The target was a phage DNA packaging protein from Leuconostoc.

Target sequence: MNSDEILPLLKSSLRIAGDEDNEMLKLIIDASIDNVKSMVGTKDEFFEGNQSFKLAVLQQSTNNFLNRASSSDVDLFDTKYGMQSAVLHLKAQYQIWEANNAKTE

Starting nanobody, numbered sequentially along the chain: QVKLQESGGGLVQPGGSLRLSCASSVPLSNFNILGWYRQAPGKQRELVAGILKSGYTRYADSVKGRFTISRDDAKNTVFLQMNSLTTEDTAVYYCNALVIRFGGSDDYWGQGTQVTVSS

Co-folded model of the target and the binder:
């Protein structure tokens, strides 16, 4: 899964029609992918085709773009808890997946 | 407090080169994305180049092959090497750093450095 797969979904979520910001949006998506993976696990094979991961990256990318106001007083509690739940779910899936698959290496 | 300070701007002839520097008051590893943006008179600020903590880079289409972003973590400095400059590259260039959080992000900007490409 890469930023090209997520970009159309992110643009739809943000109601962005033009292509002027595509490289900036891809940069945010790439950073969100790295951030979510850093909290879940290191083996890329787990993430391929994983819909929960795709949705978590989309959610984080959307939140990062919408709340990209440095030193903002914006209340982020609800969005923070949503991401915590998504990451905990992915960690549990990863642990089960790793137990079943990493042993074959 | 995070402070970003740009340097290296100036006047240059078309076809020339400049190297911009951005010094950070904190380690670069604190940031998820480091980048350069520019704003020409009467235009919106636009991405020029970005670099992730992992080292991956992205460039605006208008600068691909001409500009190179890099980072030196030991010096807490981000660079933008600008080659084959044209008058369309004339703008104020801003250093930017982004910290990703669960529910959003923190955004830090330098004050900008002027680059003028003129014969």
């Amino acid at each position: 899964m890469n930023s090209d797969e997520i970009l159309p979904l992110l643009k739809s979520s943000l109601r962005i029609a033009g292509d002027e910001d595509n490289e900036m949006l891809k940069l945010i998506i790439d950073a969100s992918i790295d951030n979510v993976k850093s909290m879940v696990g290191t083996k890329d094979e787990f993430f391929e085709g994983n819909q929960s991961f795709k949705l978590a990256v989309l959610q984080q990318s959307t939140n990062n773009f919408l709340n990209r106001a440095s030193s903002s007083d914006v209340d982020l509690f609800d969005t923070k808890y949503g991401m915590q739940s998504a990451v905990l779910h992915l960690k549990a899936q990863y642990q089960i997946w790793e137990a079943n698959n990493a042993k074959t290496e | 407090q995070v402070k970003l300070q740009e340097s290296g701007g100036g006047l240059v002839q078309p076809g020339g080169s400049l190297r911009l520097s951005c010094a950070s008051s904190v380690p670069l590893s604190n940031f998820n994305i480091l980048g350069w943006y520019r704003q020409a008179p009467g235009k919106q600020r636009e991405l020029v180049a970005g670099i992730l903590k992992s080292g991956y880079t992205r460039y605006a289409d208008s600068v691909k092959g001409r500009f190179t972003i890099s980072r030196d973590d030991a010096k807490n400095t981000v660079f933008l090497q600008m080659n084959s400059l044209t008058t369309e590259d004339t703008a104020v260039y801003y250093c930017n750093a982004l910290v990703i959080r669960f529910g959003g992000s923190d955004d830090y900007w330098g004050q900008g450095t002027q680059v003028t490409v003129s014969s």

All structures and binding outcomes here were predicted by computation, and none was measured.

Step 1 made the substitutions N96Y, G103M and D107G in the binder's CDR3. N96 had hydrogen-bonded to target R68, D107 had formed a salt bridge with it, and the G103 backbone had bonded to target N67 and T79. Predicted affinity fell sharply, and the starting design was kept. The variant could not be placed reliably, perhaps because it both gave up bonds to R68 and crowded the glycine's site.

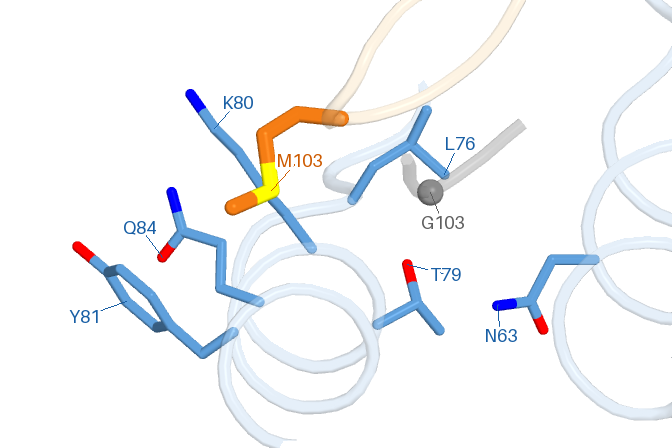
G103M laid onto the earlier pose near target L76, T79 and K80, with the old residue gray, the new one orange and the target blue. These views use one predicted model apiece and draw its polar contacts as dashes; a bond that most other predictions lack is treated as absent in the text.

Step 2 combined I33L in CDR1 with I100A and G104K. I33 had rested against target L27 and A31, I100 against A31, N35, Q60 and N64, and G104 had grazed the area around N64. Affinity was expected to decrease greatly with these changes. No dependable pose emerged; alanine may have left a gap, though no single substitution could be blamed.

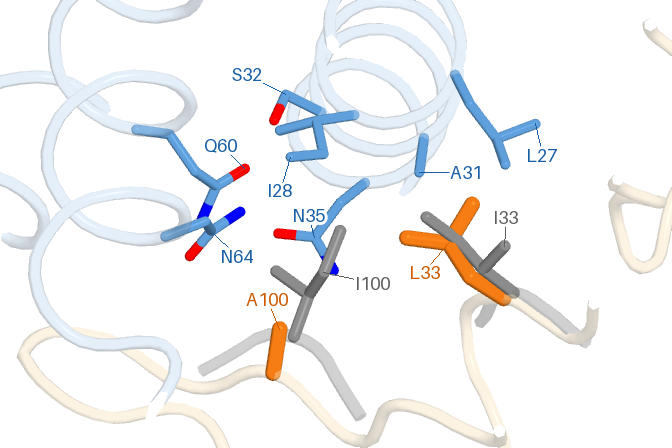
I100A and I33L laid onto the earlier pose near target L27, A31 and N35.

Step 3 tried G104L, S105Q and D106T. S105 had lain against target N64, while its two neighbours contributed little contact. Relative to the starting design, the variant was a poorer predicted binder. L104 reached target N67 and V74, and Q105 reached R68 and A69, but binder L98 lost R68 and I100 lost N35. The larger side chains may have shifted the loop.

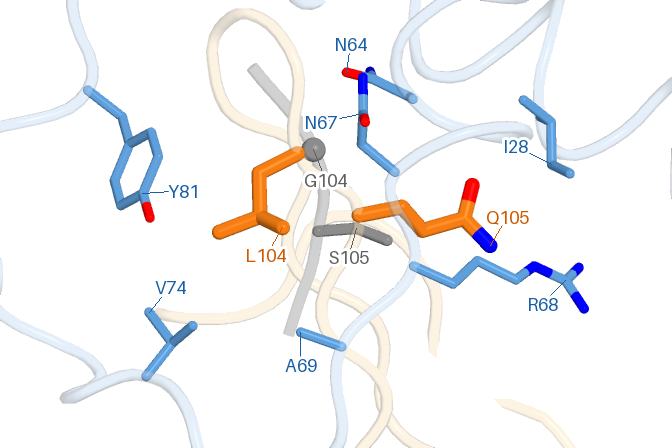
S105Q and G104L near target N64, N67, R68 and V74.

Step 4 paired I100N with D107N, replacing the isoleucine against target A31, N35, Q60 and N64 and the aspartate paired with R68. With these in place, the binder was predicted to bind worse. N100 kept N35 and hydrogen-bonded to N64, whereas N107 only brushed N67 and R68. The weakened hold on R68 was one possible cause.

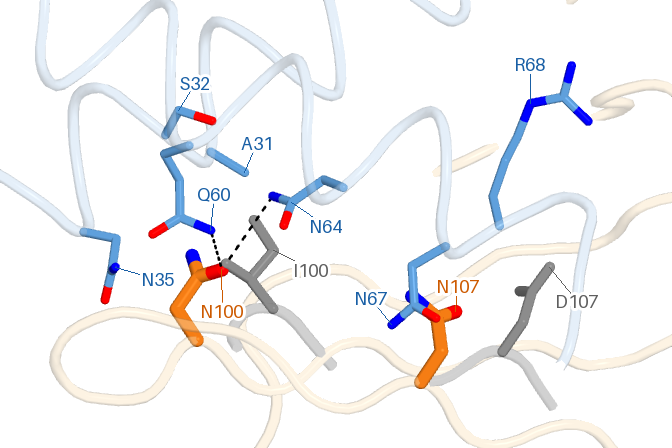
I100N and D107N near target N35, N64 and R68.

Step 5 introduced L98F, F102L and D106E. L98 had touched target R68, F102 had lain against M39, Q84 and V87, and D106 had no lasting contact. Predicted affinity rose, and this became the best design so far. F98 spanned target N64 and R68, L102 settled among M39, K80, M83 and Q84, and binder S105 gained a backbone bond to N67. A better-seated loop may have outweighed the lost contacts of binder N96 with R68 and L52 with L27.

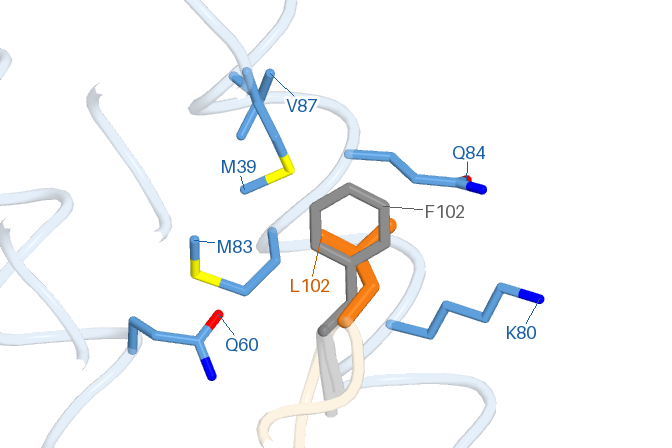
F102L near target M39, K80, M83 and Q84.

Step 6 added T57A and Y59F in CDR2, along with I100N. T57 had no steady partner, Y59 had grazed target E23, and I100 had touched A31, N35 and Q60. Affinity was expected to increase, so all three were carried forward. N100 hydrogen-bonded to target N64, and binder K64 gained a salt bridge with target E23. Since I100N had also appeared in step 4, its value may have depended on the accompanying residues.

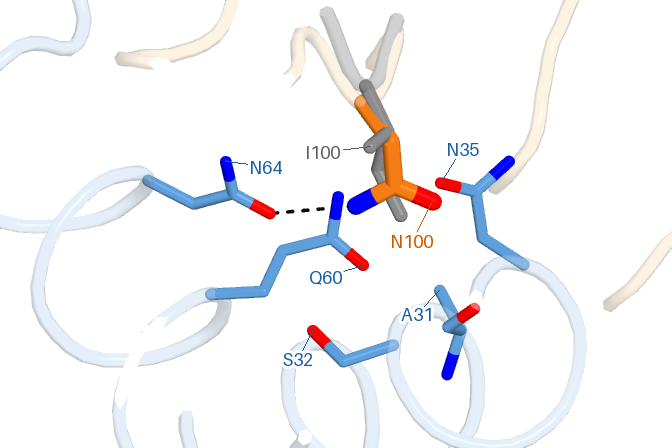
I100N near target A31, N35 and N64.

Step 7 tested L102E, G103N and G104H. L102 had occupied the target patch around M39 and M83, while the glycine backbones had bonded to N64, N67 and T79. Compared with the best design so far, this was a far poorer predicted binder. Its position was unresolved. A charge among methionines and the loss of two flexible glycines were both plausible penalties.

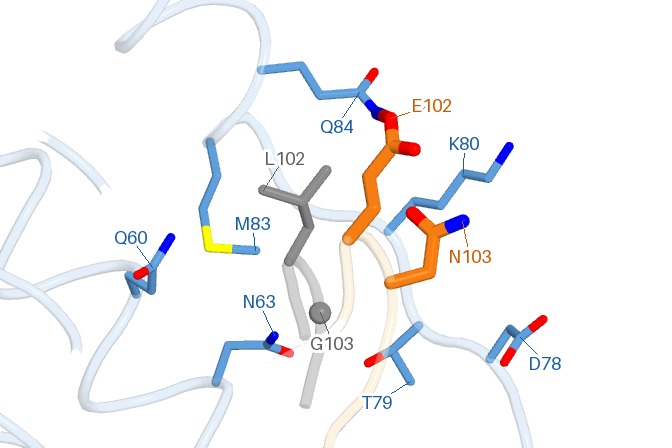
L102E and G103N near target T79, K80 and M83.

Step 8 made G103A, S105A and D107Q. G103 had bonded to target N67 and T79, S105 to N64 and N67, and D107 had paired with R68. The resulting binder was predicted to bind about as well and was not adopted. Both alanines kept backbone bonds to N67, A103 nestled against L76, T79 and K80, and Q107 hydrogen-bonded to the R68 backbone. These contacts may have compensated for the lost salt bridge.

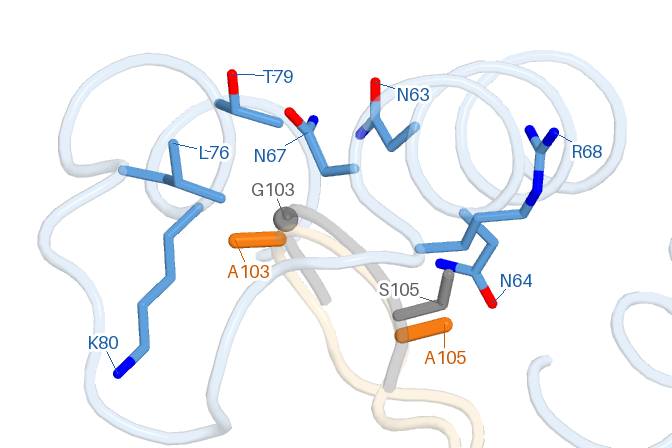
G103A and S105A near target N64, N67 and T79.

Step 9 combined N100E, L102V and D107Y. N100 had bonded to target N64, L102 had lain against M39 and M83, and D107 had paired with R68. Predicted affinity dropped steeply. With no trustworthy pose, the cause remained uncertain, although valine might have been too short for the methionine patch and glutamate costly to bury.

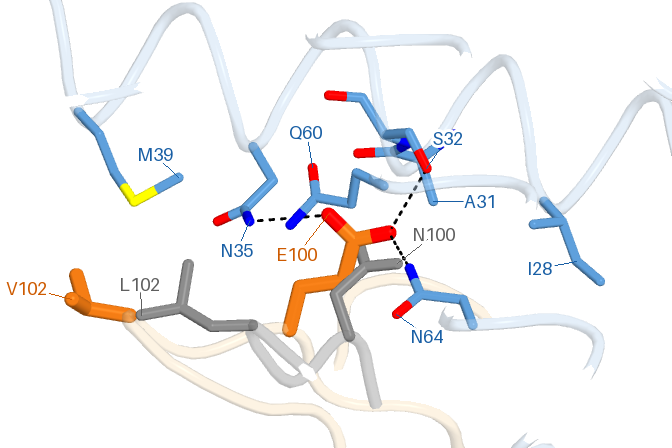
N100E and L102V near target N35, M39 and N64.

Step 10 brought together N32M, L52N and D107Q. Binder N32 had skimmed target A31 and N35, L52 had leaned on D30 and A31, and D107 had paired with R68. Affinity was expected to decrease greatly, and the model found no convincing placement. D107Q had been tolerated in step 8, so suspicion fell more on the other two, perhaps on the loss of nonpolar contact at 52.

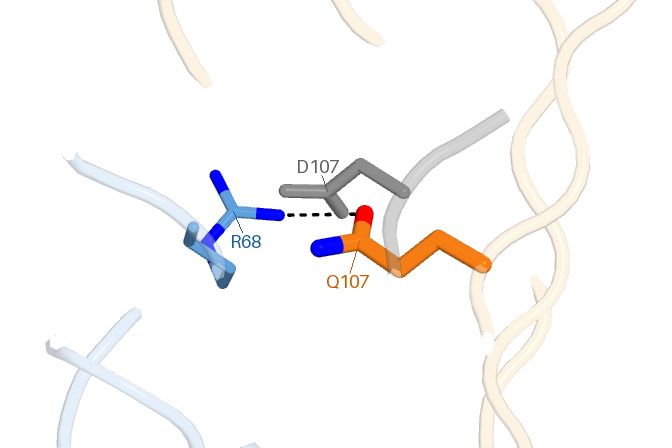
D107Q beside target R68.

Step 11 tried R58H, F98W and S105Y. R58 had formed salt bridges with target E23 and D30 and a hydrogen bond with S3. F98 had touched I28 and N64, and S105 had bonded to N64 and N67. Against the best design so far, the variant was a much weaker predicted binder and had no reliable pose. Histidine, short and mostly uncharged, probably could not replace arginine, and the larger rings may have added crowding.

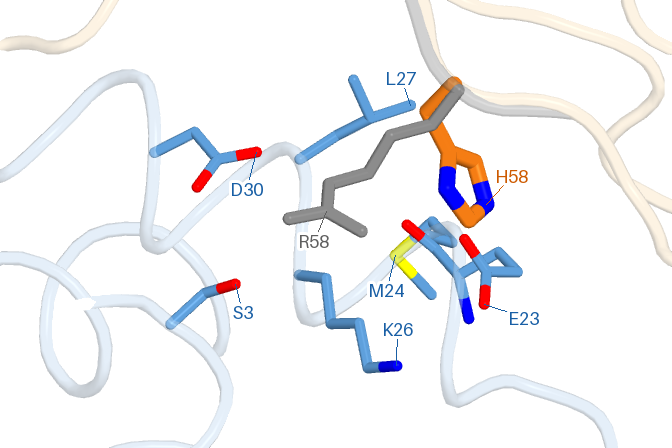
R58H laid onto the earlier pose near target S3, E23 and D30.

Step 12 paired F98Y with G103Q, changing the ring against target I28 and N64 and the glycine bonded to N67 and T79. With this pair, the binder was predicted to bind less well. Y98 touched I28 and R68, but Q103 lost the backbone bonds, and binder L102 slipped off target K80. This suggested that a long side chain at 103 displaced the loop.

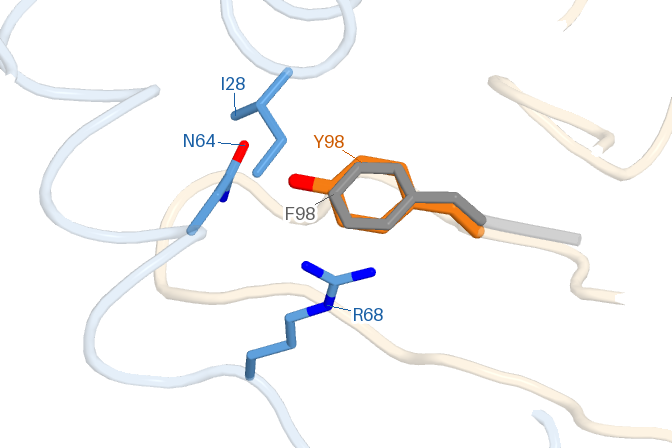
F98Y near target I28, N64 and R68.

Step 13 made N32S and L102F. N32 had lightly touched target A31 and N35, and L102 had contacted M39, K80, M83 and Q84. Predicted affinity went down. F102 traded K80 for V87, while binder G103 lost its bond to N67 and F98 lost I28. Together with step 5, this suggested that leucine fitted better, though neither comparison isolated it.

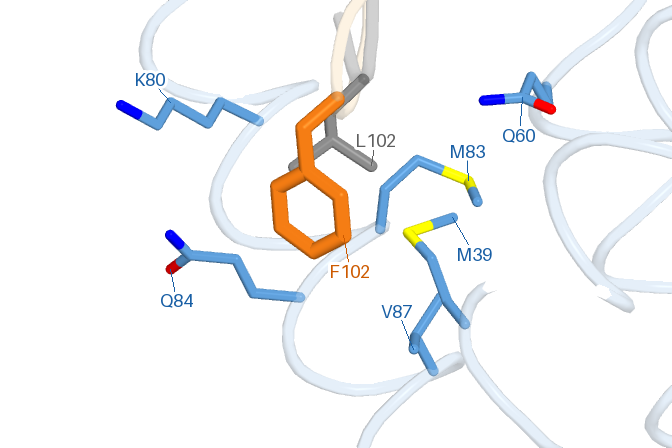
L102F near target M39, M83, Q84 and V87.

Step 14 introduced R101H and D107E. The R101 backbone had bonded to target Q60 and N64, and D107 had paired with R68. Affinity was expected to increase, and the variant became the best design so far. H101 kept the Q60 bond and reached V74, while E107 kept the salt bridge and added a backbone bond to A69. Binder N100 and L102 gained bonds to target A31 and N63. Glutamate's extra length may have let the loop settle while still reaching R68.

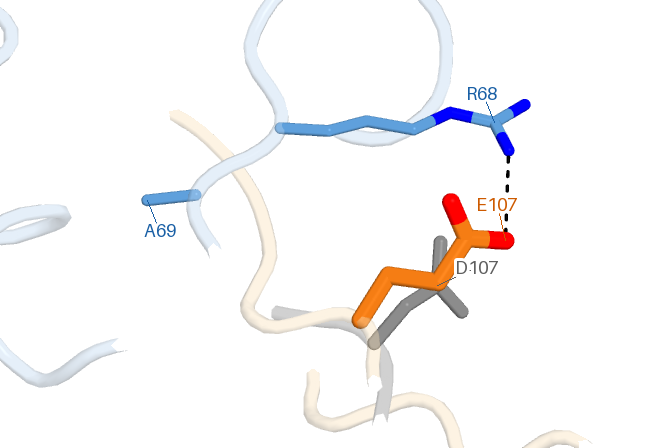
D107E near target R68 and A69.

Step 15 tested F98L, N100F and S105V. F98 had touched target I28, N64 and R68, N100 had bonded to the A31 backbone, and S105 to N64, N67 and A69. Relative to the best design so far, this was a far poorer predicted binder. F100 made broad contact, but L98 lost touch, V105 lost the hydrogen bonds, and binder H101 and L102 lost theirs. Added nonpolar surface apparently could not replace that network.

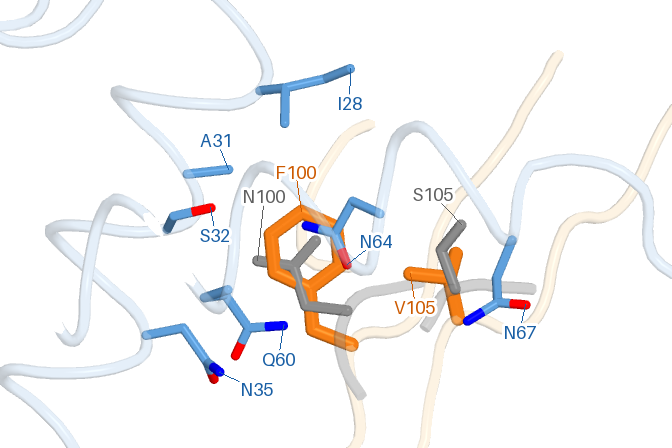
N100F and S105V near target A31, N35, N64 and N67.

Step 16 combined N32K, F98H and G103L. N32 had grazed target A31 and N35, F98 had spanned I28, N64 and R68, and G103 had bonded to N67 and T79. So altered, the binder was predicted to bind much worse. K32 gained a salt bridge with target D34 and L103 reached M83, but H98 only brushed R68, and binder N100 lost A31 and N35. The gains seemed to come at the expense of the loop's fit.

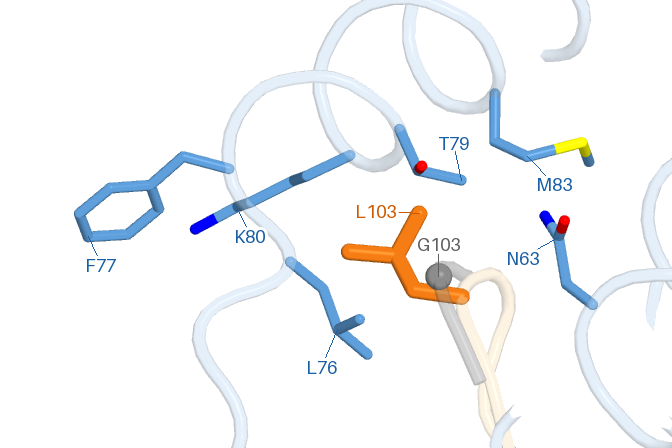
G103L near target T79, K80 and M83.

Step 17 made N32I, F59I and Y108R. N32 had skimmed target A31 and N35, F59 had skimmed E23, and Y108 had rested on S70. Predicted affinity fell sharply. I32 made only slight contact, I59 and R108 made nothing lasting, and binder N100 and H101 lost their bonds to target A31 and Q60. The contacts did not reveal which substitution disturbed the loop.

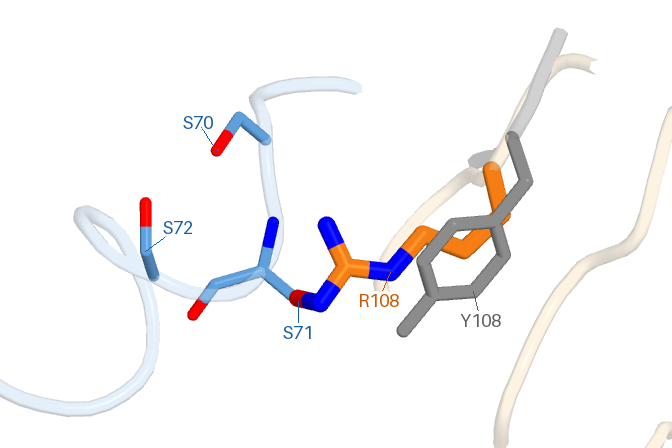
Y108R near target S70, S71 and S72.

The best design overall came from step 14 and carried T57A, Y59F, L98F, I100N, R101H, F102L, D106E and D107E. Its predicted binding was far better than the start's, with a confidently modelled interface.

Final sequence: QVKLQESGGGLVQPGGSLRLSCASSVPLSNFNILGWYRQAPGKQRELVAGILKSGYARFADSVKGRFTISRDDAKNTVFLQMNSLTTEDTAVYYCNAFVNHLGGSEEYWGQGTQVTVSS

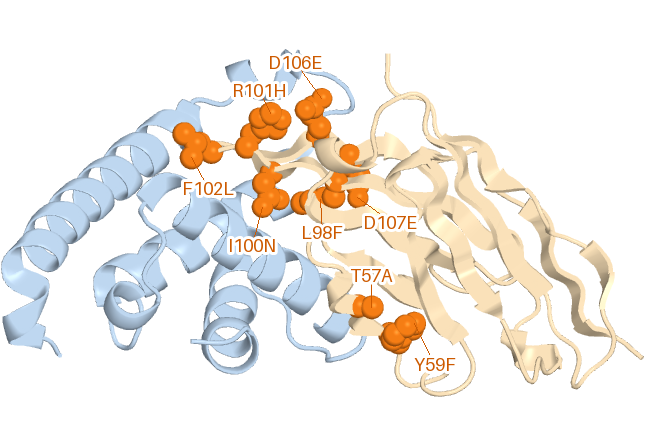
The final complex, with the target pale blue, the binder pale orange and the changed side chains as orange spheres.

The predictions favored a binder that held two regions of this target. Along the target helix from E23 to A31, binder I33, L47 and L52 supplied nonpolar contact, and R58 supplied a long, positive side chain for E23 and D30.

In CDR3, they favored phenylalanine at 98 against target I28, N64 and R68, asparagine at 100 beside A31 and N35, and leucine at 102 against M39 and M83. Histidine at 101 and tyrosine at 108 touched target V74 and S70. Small residues at 103 to 105 suited the backbone bonding around target N67 and A69, and glutamate at 107 suited R68.

They disfavored variants with bulky side chains at 103 to 105, a negative charge at 100 or 102, or replacements for F98, and those that won new contacts while loosening the loop's hydrogen bonds. Because substitutions were always tested in groups, these preferences remained inferences about combinations.